# A nanobody against bacterial riboflavin kinase

Target, bacterial riboflavin kinase: MNKINKIITGTVLLGQNKGTLTGARTANLDTILAKDLNKGLYSCKVILDKNEYAGLLFFGHNSLSDKDCLEVHILNFDKDIYGKQINIVINKFLRPEIKFDNIDDLKKQIKKDLSLI

Starting nanobody (both chains are numbered sequentially, without an antibody scheme): QVQLVESGGGLVQAGGSLRLSCAASGFTVSSYNMHWYRQAPGKEREWVAAIRGIDGATHYADSVKGRFTISRDNAKNTVYLQMNSLKPEDTAVYYCNVAAPLYLGLWVNYWGQGTQVTVSS

The predicted pose of the binder on its target:
Amino acid sequence: MNKINKIITGTVLLGQNKGTLTGARTANLDTILAKDLNKGLYSCKVILDKNEYAGLLFFGHNSLSDKDCLEVHILNFDKDIYGKQINIVINKFLRPEIKFDNIDDLKKQIKKDLSLI
Amino acid sequence: QVQLVESGGGLVQAGGSLRLSCAASGFTVSSYNMHWYRQAPGKEREWVAAIRGIDGATHYADSVKGRFTISRDNAKNTVYLQMNSLKPEDTAVYYCNVAAPLYLGLWVNYWGQGTQVTVSS
Repeated sequence: MNKINKIITGTVLLGQNKGTLTGARTANLDTILAKDLNKGLYSCKVILDKNEYAGLLFFGHNSLSDKDCLEVHILNFDKDIYGKQINIVINKFLRPEIKFDNIDDLKKQIKKDLSLI
Repeated sequence: QVQLVESGGGLVQAGGSLRLSCAASGFTVSSYNMHWYRQAPGKEREWVAAIRGIDGATHYADSVKGRFTISRDNAKNTVYLQMNSLKPEDTAVYYCNVAAPLYLGLWVNYWGQGTQVTVSS
């Protein structure tokens, strides 16, 4: 057992469709669940209906809305889970937010993120 | 397709004024934080001014405070930089910029082609 594992439990809120660069959906969570997290991207395990999935959890500040956001991407998962309760076991901090000057470098980073989970 | 097109640059005497325009397409300027940057020959690109999308709040680099004003016209989807009391050190290519979030904390910058401002003494 990793003694520094953090578990958050939350109900999936309606999320914005972020486009199709990876074909990925993200689920939005209440940011109060991340009150003790440093901002950035984490690897995680997502538990839903007794099934386990690899995932990426992002906690950050959206300067466009001037609000915090908490989003999770669930790997190999393609169902709408709005309103469902999920558990997220946070494993490892991966990176802060990053700004690129072109979309191709951003796509390379997405592949790198996915290779870590 | 996101596109930014700057215009309004030119040659002006020190102490003069210019107004730069940045016409945006592919997104709504009031939904994003819009920036002006400039780059003088042989120097790094430097930030000049910002207008925040959500509330229109403006911010400026110390070197231009009190002389430059960023503004926007949402109906024309256009951002402006009013430059007054111009100095030779303001000579640069001026760029319009927007950053968009695309995926889990990853952002991409979009840049215009730039417009040349030359301030003669």

All structures and binding outcomes here are computed predictions, not measurements.

## The CDR3 tip and neighbouring loops

Step 1. Predicted consequence of Y32N, L102Y and L104P: greatly weakened binding. The variant cannot be placed reliably. In the starting design, binder Tyr32 rests on target Leu64, and Leu102 on target Leu21, Ile103 and Leu106. Binder Leu104 sits against target Thr26, Leu41, Leu56 and Phe58, with a backbone hydrogen bond to Arg95. Proline shortens that side chain and constrains the backbone, making it a plausible cause.

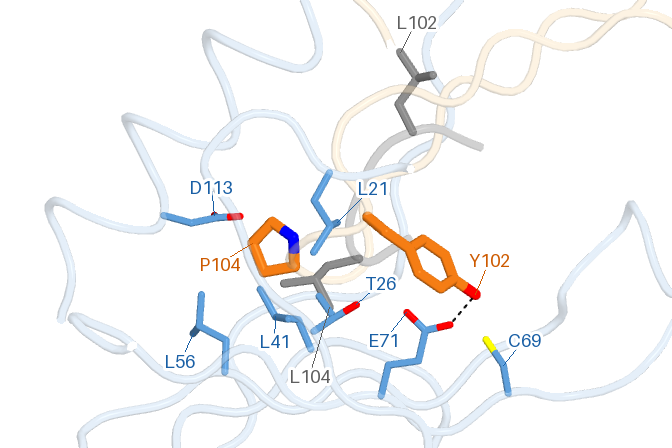
L104P and L102Y with target Leu21, Leu41 and Leu56; old side chains are gray, new ones orange and target residues blue. These views use one predicted model apiece and draw its polar contacts as dashes; the text counts only contacts that most of the models share.

Step 2. The modelled interaction between the target and the S31G/N33Q/L104S variant suffers badly, and no dependable pose emerges. Binder Ser31 only grazes the target, but Asn33 hydrogen-bonds to the backbone of target Ser63, a link that longer glutamine may miss. A small, polar serine at 104 would also leave the hydrophobic pocket underfilled.

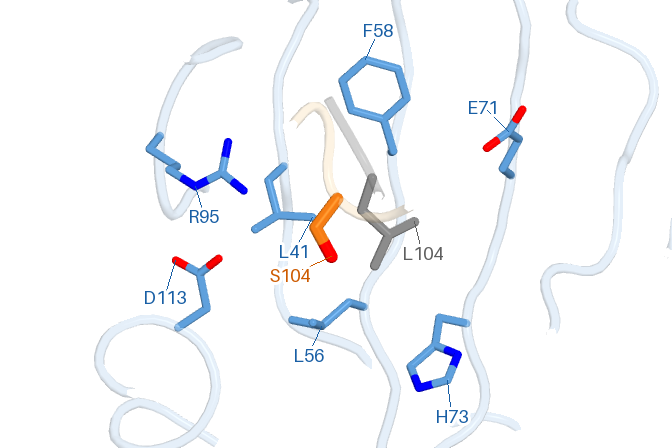
L104S with target Leu41, Leu56 and Phe58.

Step 3. For the I54V/L102I/Y103W variant, predicted binding improves greatly. At binder position 103, tyrosine meets target Ala24 and Ile110, whereas tryptophan meets His73 and Ile110. Binder Ile102 keeps target Leu21 and Leu106, Val108 gains target Ile103, and Val54 only brushes target Ser65. The broader indole ring may cover the surface better, though its share is not isolated. This variant becomes the parent sequence.

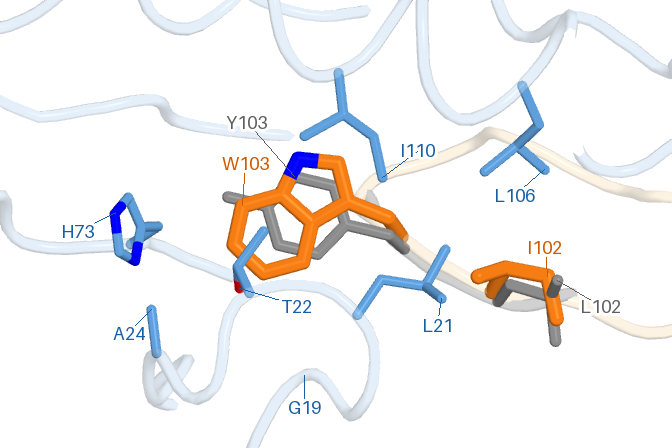
Y103W and L102I with target Leu21, His73 and Ile110.

## CDR1 and the CDR3 backbone

Step 4. Should S30G, S31D and Y32N be adopted, the target is expected to be held more weakly. Binder position 30 makes no lasting contact, and 31 skims target Leu64 with either residue. The visible change is at 32, where asparagine gives up most of tyrosine's contact with Leu64, a possible cost in this combination. The parent sequence stays.

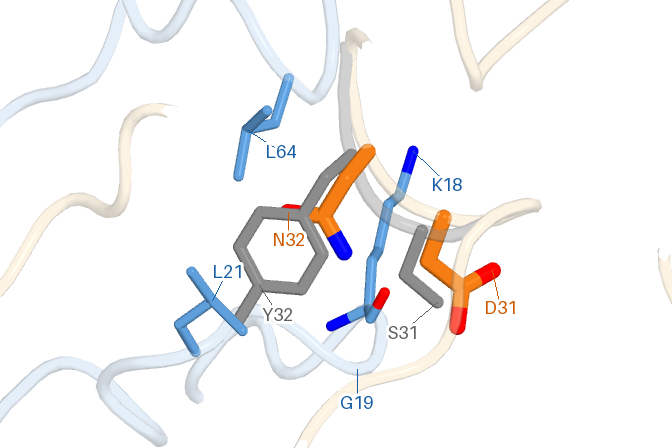
Y32N and S31D with target Leu64.

Step 5. Computed consequence of N33G, L104S and N109Q: much weaker binding. No pose is trustworthy. Glycine removes the side chain that bonds to target Ser63, and serine again replaces the pocket leucine. Binder Asn109 also bonds to target Asp101, which glutamine might not reproduce. Any of these could contribute.

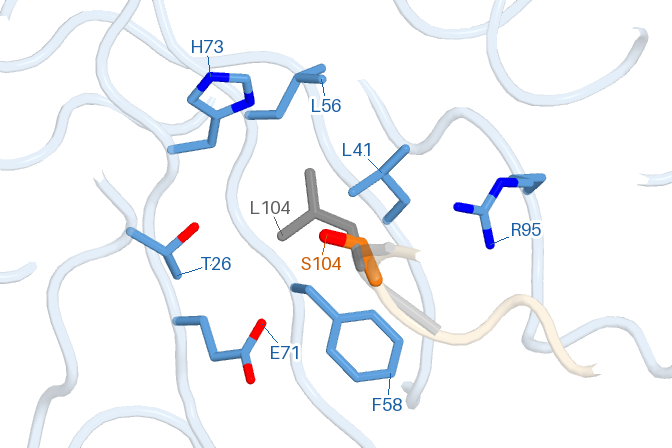
L104S with target Thr26, Leu41, Leu56 and Phe58.

Step 6. The predicted interaction between the target and the R52I/P101V/I102L/G105N variant suffers severely, leaving its placement uncertain. Isoleucine cannot keep binder Arg52's salt bridge with target Asp66, and valine replaces the proline lying against target Leu64. Binder Gly105 bonds backbone to backbone with target Ile98, where a side chain may crowd the pairing. Position 102 merely returns to its starting residue.

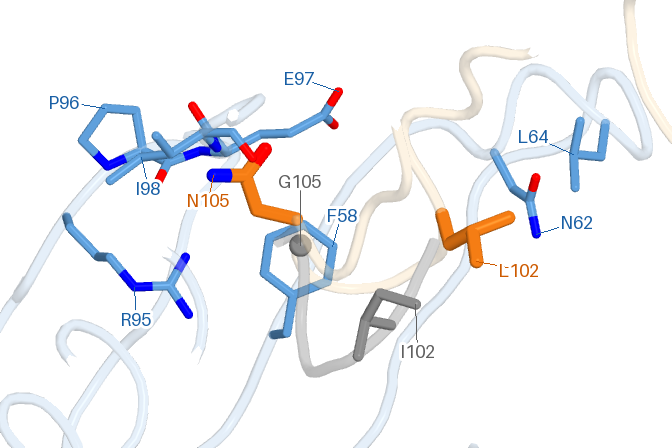
G105N and I102L, laid onto the parent sequence's pose, with target Phe58, Arg95 and Ile98.

## Both ends of CDR3

Step 7. For the Y32N/A57S/A99L/A100I variant, modelled binding improves. Binder Leu99 lies against target Lys99, which alanine hardly reaches, perhaps using the hydrocarbon part of the lysine. Ser57 and Ile100 make no lasting contact. Binder Trp103, Leu106 and Val108 gain target Thr22, Phe100 and Leu106 respectively, while Trp107 loses some packing with target Glu97. Asn32 again loosens the contact with target Leu64, so that loss is evidently affordable here. All four mutations enter the parent sequence.

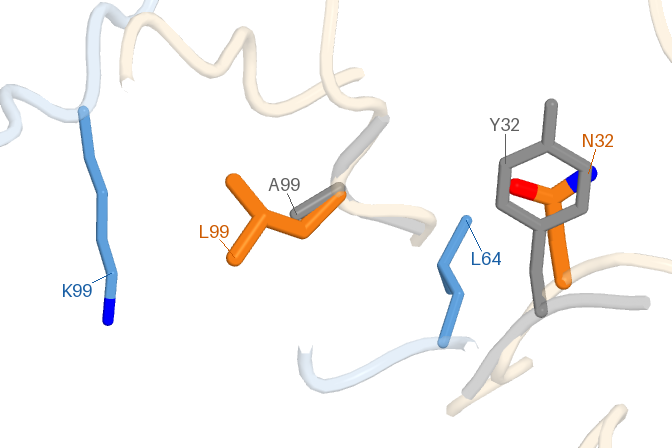
Y32N and A99L with target Leu64 and Lys99.

Step 8. Should N32S, I102Y and L104H be adopted, the predicted hold on the target will be far weaker. Binder Ser32 loses touch with the target, while Tyr102 keeps isoleucine's partners. His104 bonds to target Glu71 and reaches His73 but loses Leu56. Binder Trp103 gains a hydrogen bond to target Asp113, and Trp107 loses one to Glu97. The new bonds may not repay the cost of burying polar histidine in a greasy pocket.

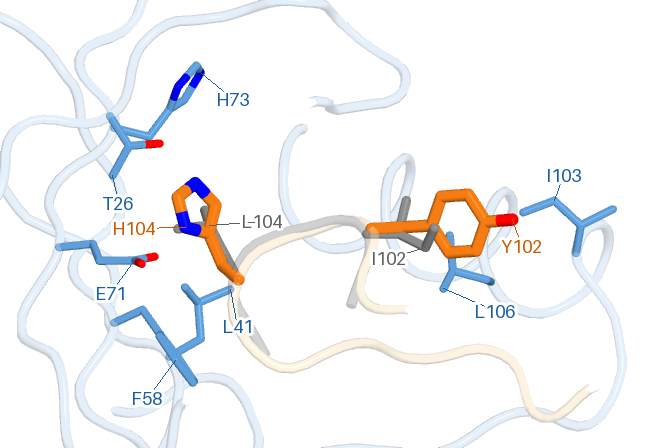
L104H and I102Y with target Leu41, Phe58, Glu71 and Ile103.

Step 9. Predicted consequence of I102V, N109V and Y110V: weakened binding. Binder Val102, one carbon shorter, no longer reaches target Ile103, and Val108 loses target Ile103 and Leu106. Val109 keeps the backbone bond to target Phe100, while Val110 drops a marginal contact. Thinner coverage of the target helix is a likely explanation.

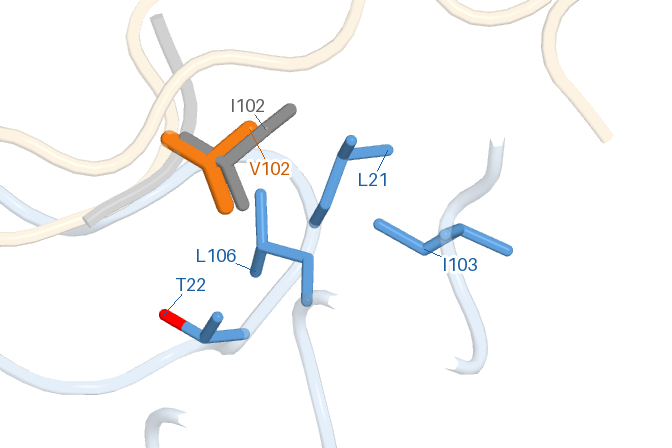
I102V with target Leu21, Ile103 and Leu106.

## The middle of CDR3 and the surrounding loops

Step 10. The computed interaction between the target and the N33T/V54P/L104F/G105T variant suffers heavily. With no credible pose, the reasons are conjecture. Phenylalanine is hydrophobic but may be the wrong shape for the leucine's pocket, and branched threonine could disturb the backbone pairing at 105. The binder's contacts with target Ser63 and Ser65, through Asn33 and Val54, are also at risk.

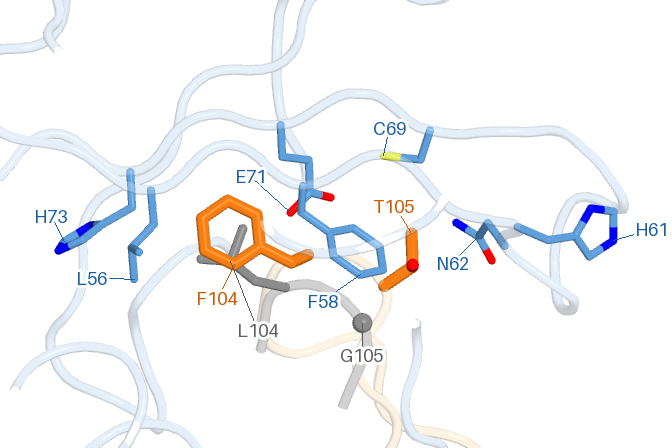
L104F and G105T with target Leu56, Phe58 and Glu71.

Step 11. For the N32Y/L106M/Y110I variant, predicted binding deteriorates sharply. Binder Tyr32 regains target Leu64, and Ile110 loses a faint contact. Binder Leu106 nestles among target Arg95, Ile98, Phe100, Leu106 and Gln109; methionine trades Ile98 for Ile110. Binder Val108 shifts from target Leu106 to Phe100. Flexible methionine may fit less snugly, but these modest changes do not explain so large a drop.

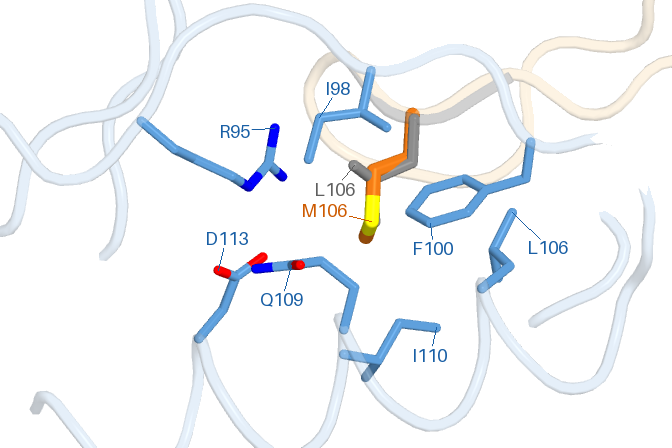
L106M with target Ile98, Phe100, Leu106 and Ile110.

Step 12. Should N32L, P101L, I102V and W107M be adopted, the target is modelled as held more weakly. Binder Leu32 gains target Leu64, but positions 101 and 107 both lose it. Met107 keeps its backbone bonds to target Ile98 and Phe100, yet lacks tryptophan's hydrogen bond to Glu97. Binder Val102 again loses target Ile103, and Asn33 loses Ser63. The pose survives, perhaps because the backbone pairing does.

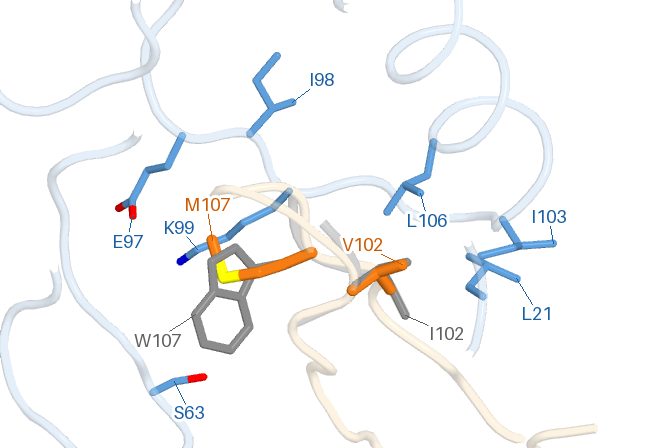
W107M and I102V with target Glu97, Lys99 and Ile103.

Step 13. Modelled consequence of I102V, G105K and L106Y: drastically weakened binding. The complex has no well-defined arrangement. Earlier Val102 variants keep one, which points toward the other mutations. Lysine puts a long, charged chain at binder position 105, near target Arg95, and tyrosine may overfill the site of binder Leu106.

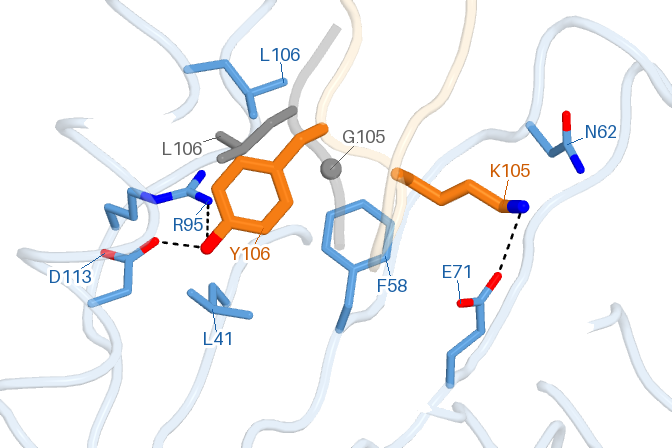
L106Y and G105K with target Phe58, Arg95 and Leu106.

Step 14. The predicted interaction between the target and the N33L/I102N/L106G variant suffers greatly, with no reliable docking. Leucine cannot make binder Asn33's side-chain hydrogen bond, asparagine brings polarity to the hydrophobic patch around target Leu21, and glycine would vacate the site beside target Phe100. Their separate costs are unknown.

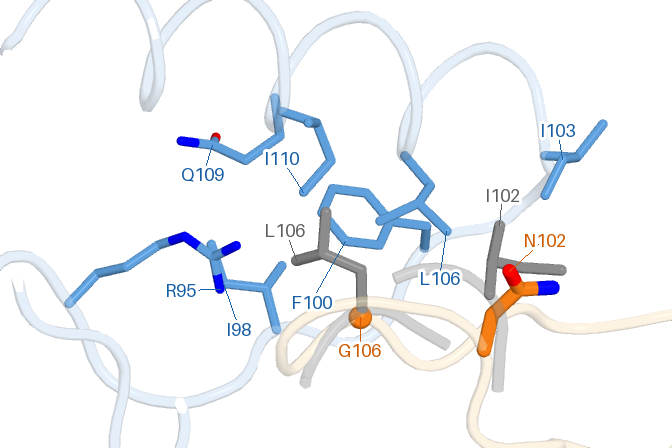
L106G and I102N with target Phe100, Ile103 and Leu106.

Step 15. For the L99V/L104P/V108Q variant, computed binding deteriorates steeply, and the pose is unresolved. Proline again displaces the pocket leucine. Valine at binder position 99 may fall short of target Lys99, while glutamine at 108 would set a polar group against target Ile103 and Leu106.

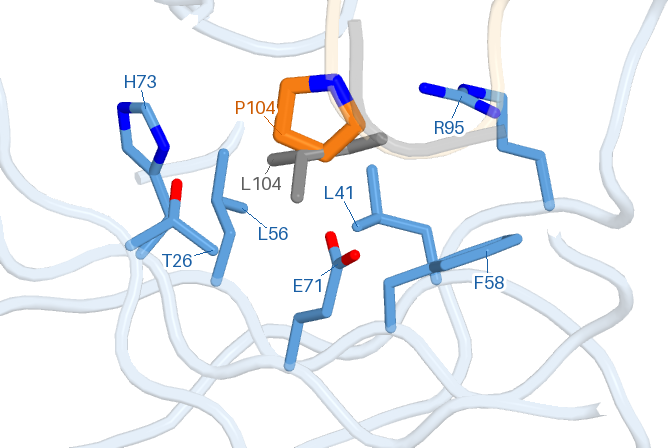
L104P with target Leu41, Leu56, Phe58 and Arg95.

## Position 102 and the edges of the site

Step 16. Should S31D, G53A and I102Y be adopted, the target is predicted to be held more tightly. Binder Asp31 and Ala53 only graze target Leu64. Tyr102 keeps target Leu21, Ile103 and Leu106, possibly covering them more broadly, and binder Trp103 gains a hydrogen bond to target Asp113. That bond also accompanies Tyr102 in step 8, suggesting that the loss there comes from the other mutations. All three changes join the parent sequence.

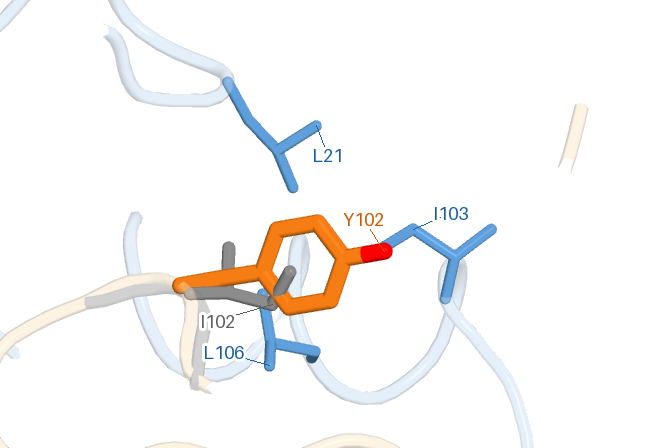
I102Y with target Leu21, Ile103 and Leu106.

Step 17. Predicted consequence of N33Q, Y102V and L104V: far weaker binding. The variant has no convincing placement. Valine keeps binder position 104 hydrophobic but probably reaches too little of the pocket. Position 102 also shrinks, and glutamine again puts the bond to target Ser63 in doubt.

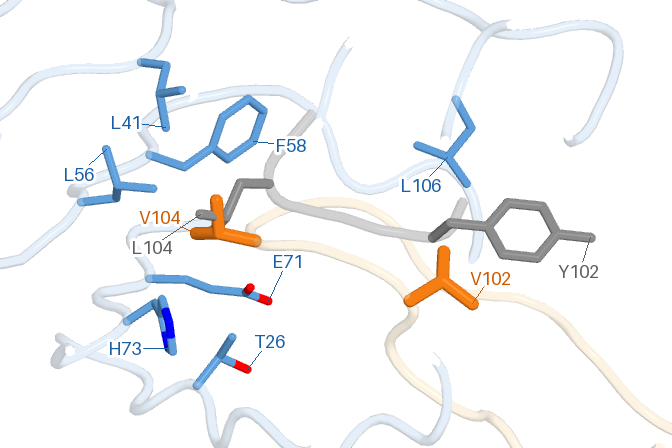
L104V and Y102V with target Leu41, Leu56, Phe58 and Leu106.

Step 18. The modelled interaction between the target and the A53D/P101G/Y102V variant suffers badly. Binder Gly101 leaves target Leu64, Val102 loses target Ile103, and Asp53 only skims the target's Ser63 to Ser65 loop. Binder Asn33 and Trp103 lose their hydrogen bonds to target Ser63 and Asp113, and Val54 leaves target Ser65. Swapping rigid proline for glycine may loosen CDR3 and spread the damage.

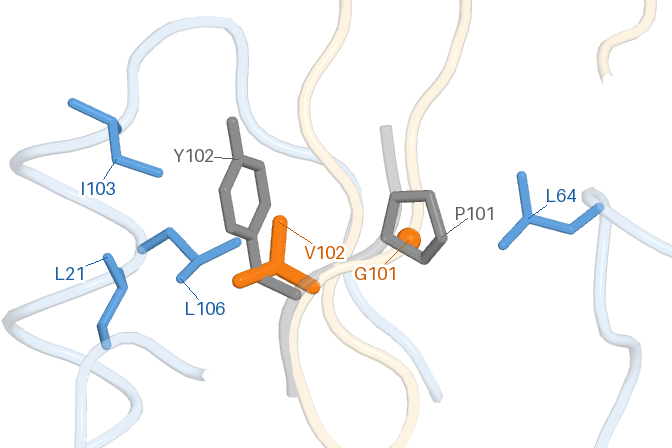
Y102V and P101G with target Leu21, Leu64 and Ile103.

Step 19. For the N32D/R52K/L106F variant, predicted binding deteriorates greatly, and no pose can be trusted. Aspartate adds charge near target Leu64, and lysine keeps the positive charge at 52 but may meet target Asp66 less well than arginine. Phenylalanine, like tyrosine earlier, may be too bulky for binder position 106.

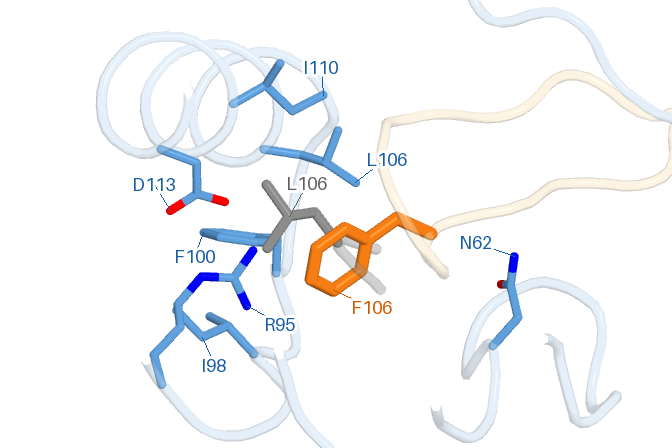
L106F with target Arg95, Ile98, Phe100 and Leu106.

## What the target wants

The best design is the step 16 variant, which also carries the mutations of steps 3 and 7. It has a confidently modelled interface and is predicted to bind far better than the start.

Final sequence: QVQLVESGGGLVQAGGSLRLSCAASGFTVSDNNMHWYRQAPGKEREWVAAIRAVDGSTHYADSVKGRFTISRDNAKNTVYLQMNSLKPEDTAVYYCNVLIPYWLGLWVNYWGQGTQVTVSS

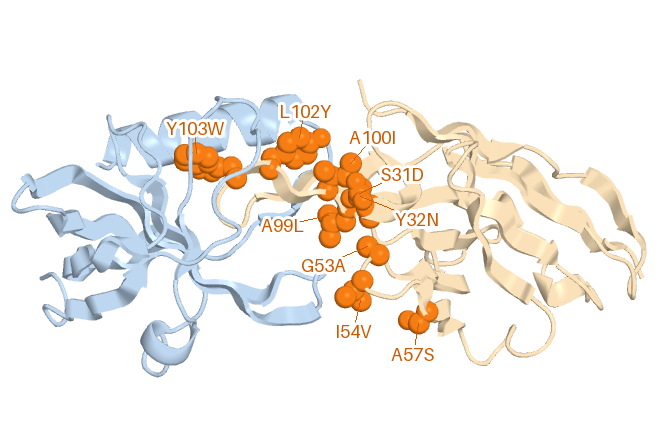
The whole final complex, with the target pale blue, the binder pale orange and side chains that differ from the start as orange spheres.

The predictions favor a hydrophobic CDR3 whose backbone, at binder positions 105, 107 and 109, pairs with target Ile98 and Phe100. They favor leucine at 104 for the pocket of target Leu41, Leu56 and Phe58, glycine at 105, and leucine at 106 beside target Ile98 and Phe100. Every variant altering one of these three fares far worse, though always with other mutations present.

Large aromatics appear to suit the neighbouring positions. Binder Tyr102 covers target Leu21, Ile103 and Leu106, Trp103 spans target His73 and Ile110 while bonding to Asp113, and Trp107 links target Leu64, Glu97 and Lys99. Binder Leu99, Pro101 and Val108 add nonpolar contact. At the rim, the predictions favor keeping binder Asn33 for target Ser63 and Arg52 for target Asp66.

They disfavor polar, shorter or aromatic replacements for the two pocket leucines, any of the side chains tried at 105, valine at 102, and the loss of Pro101. Extra contact with target Leu64 through binder position 32 appears dispensable.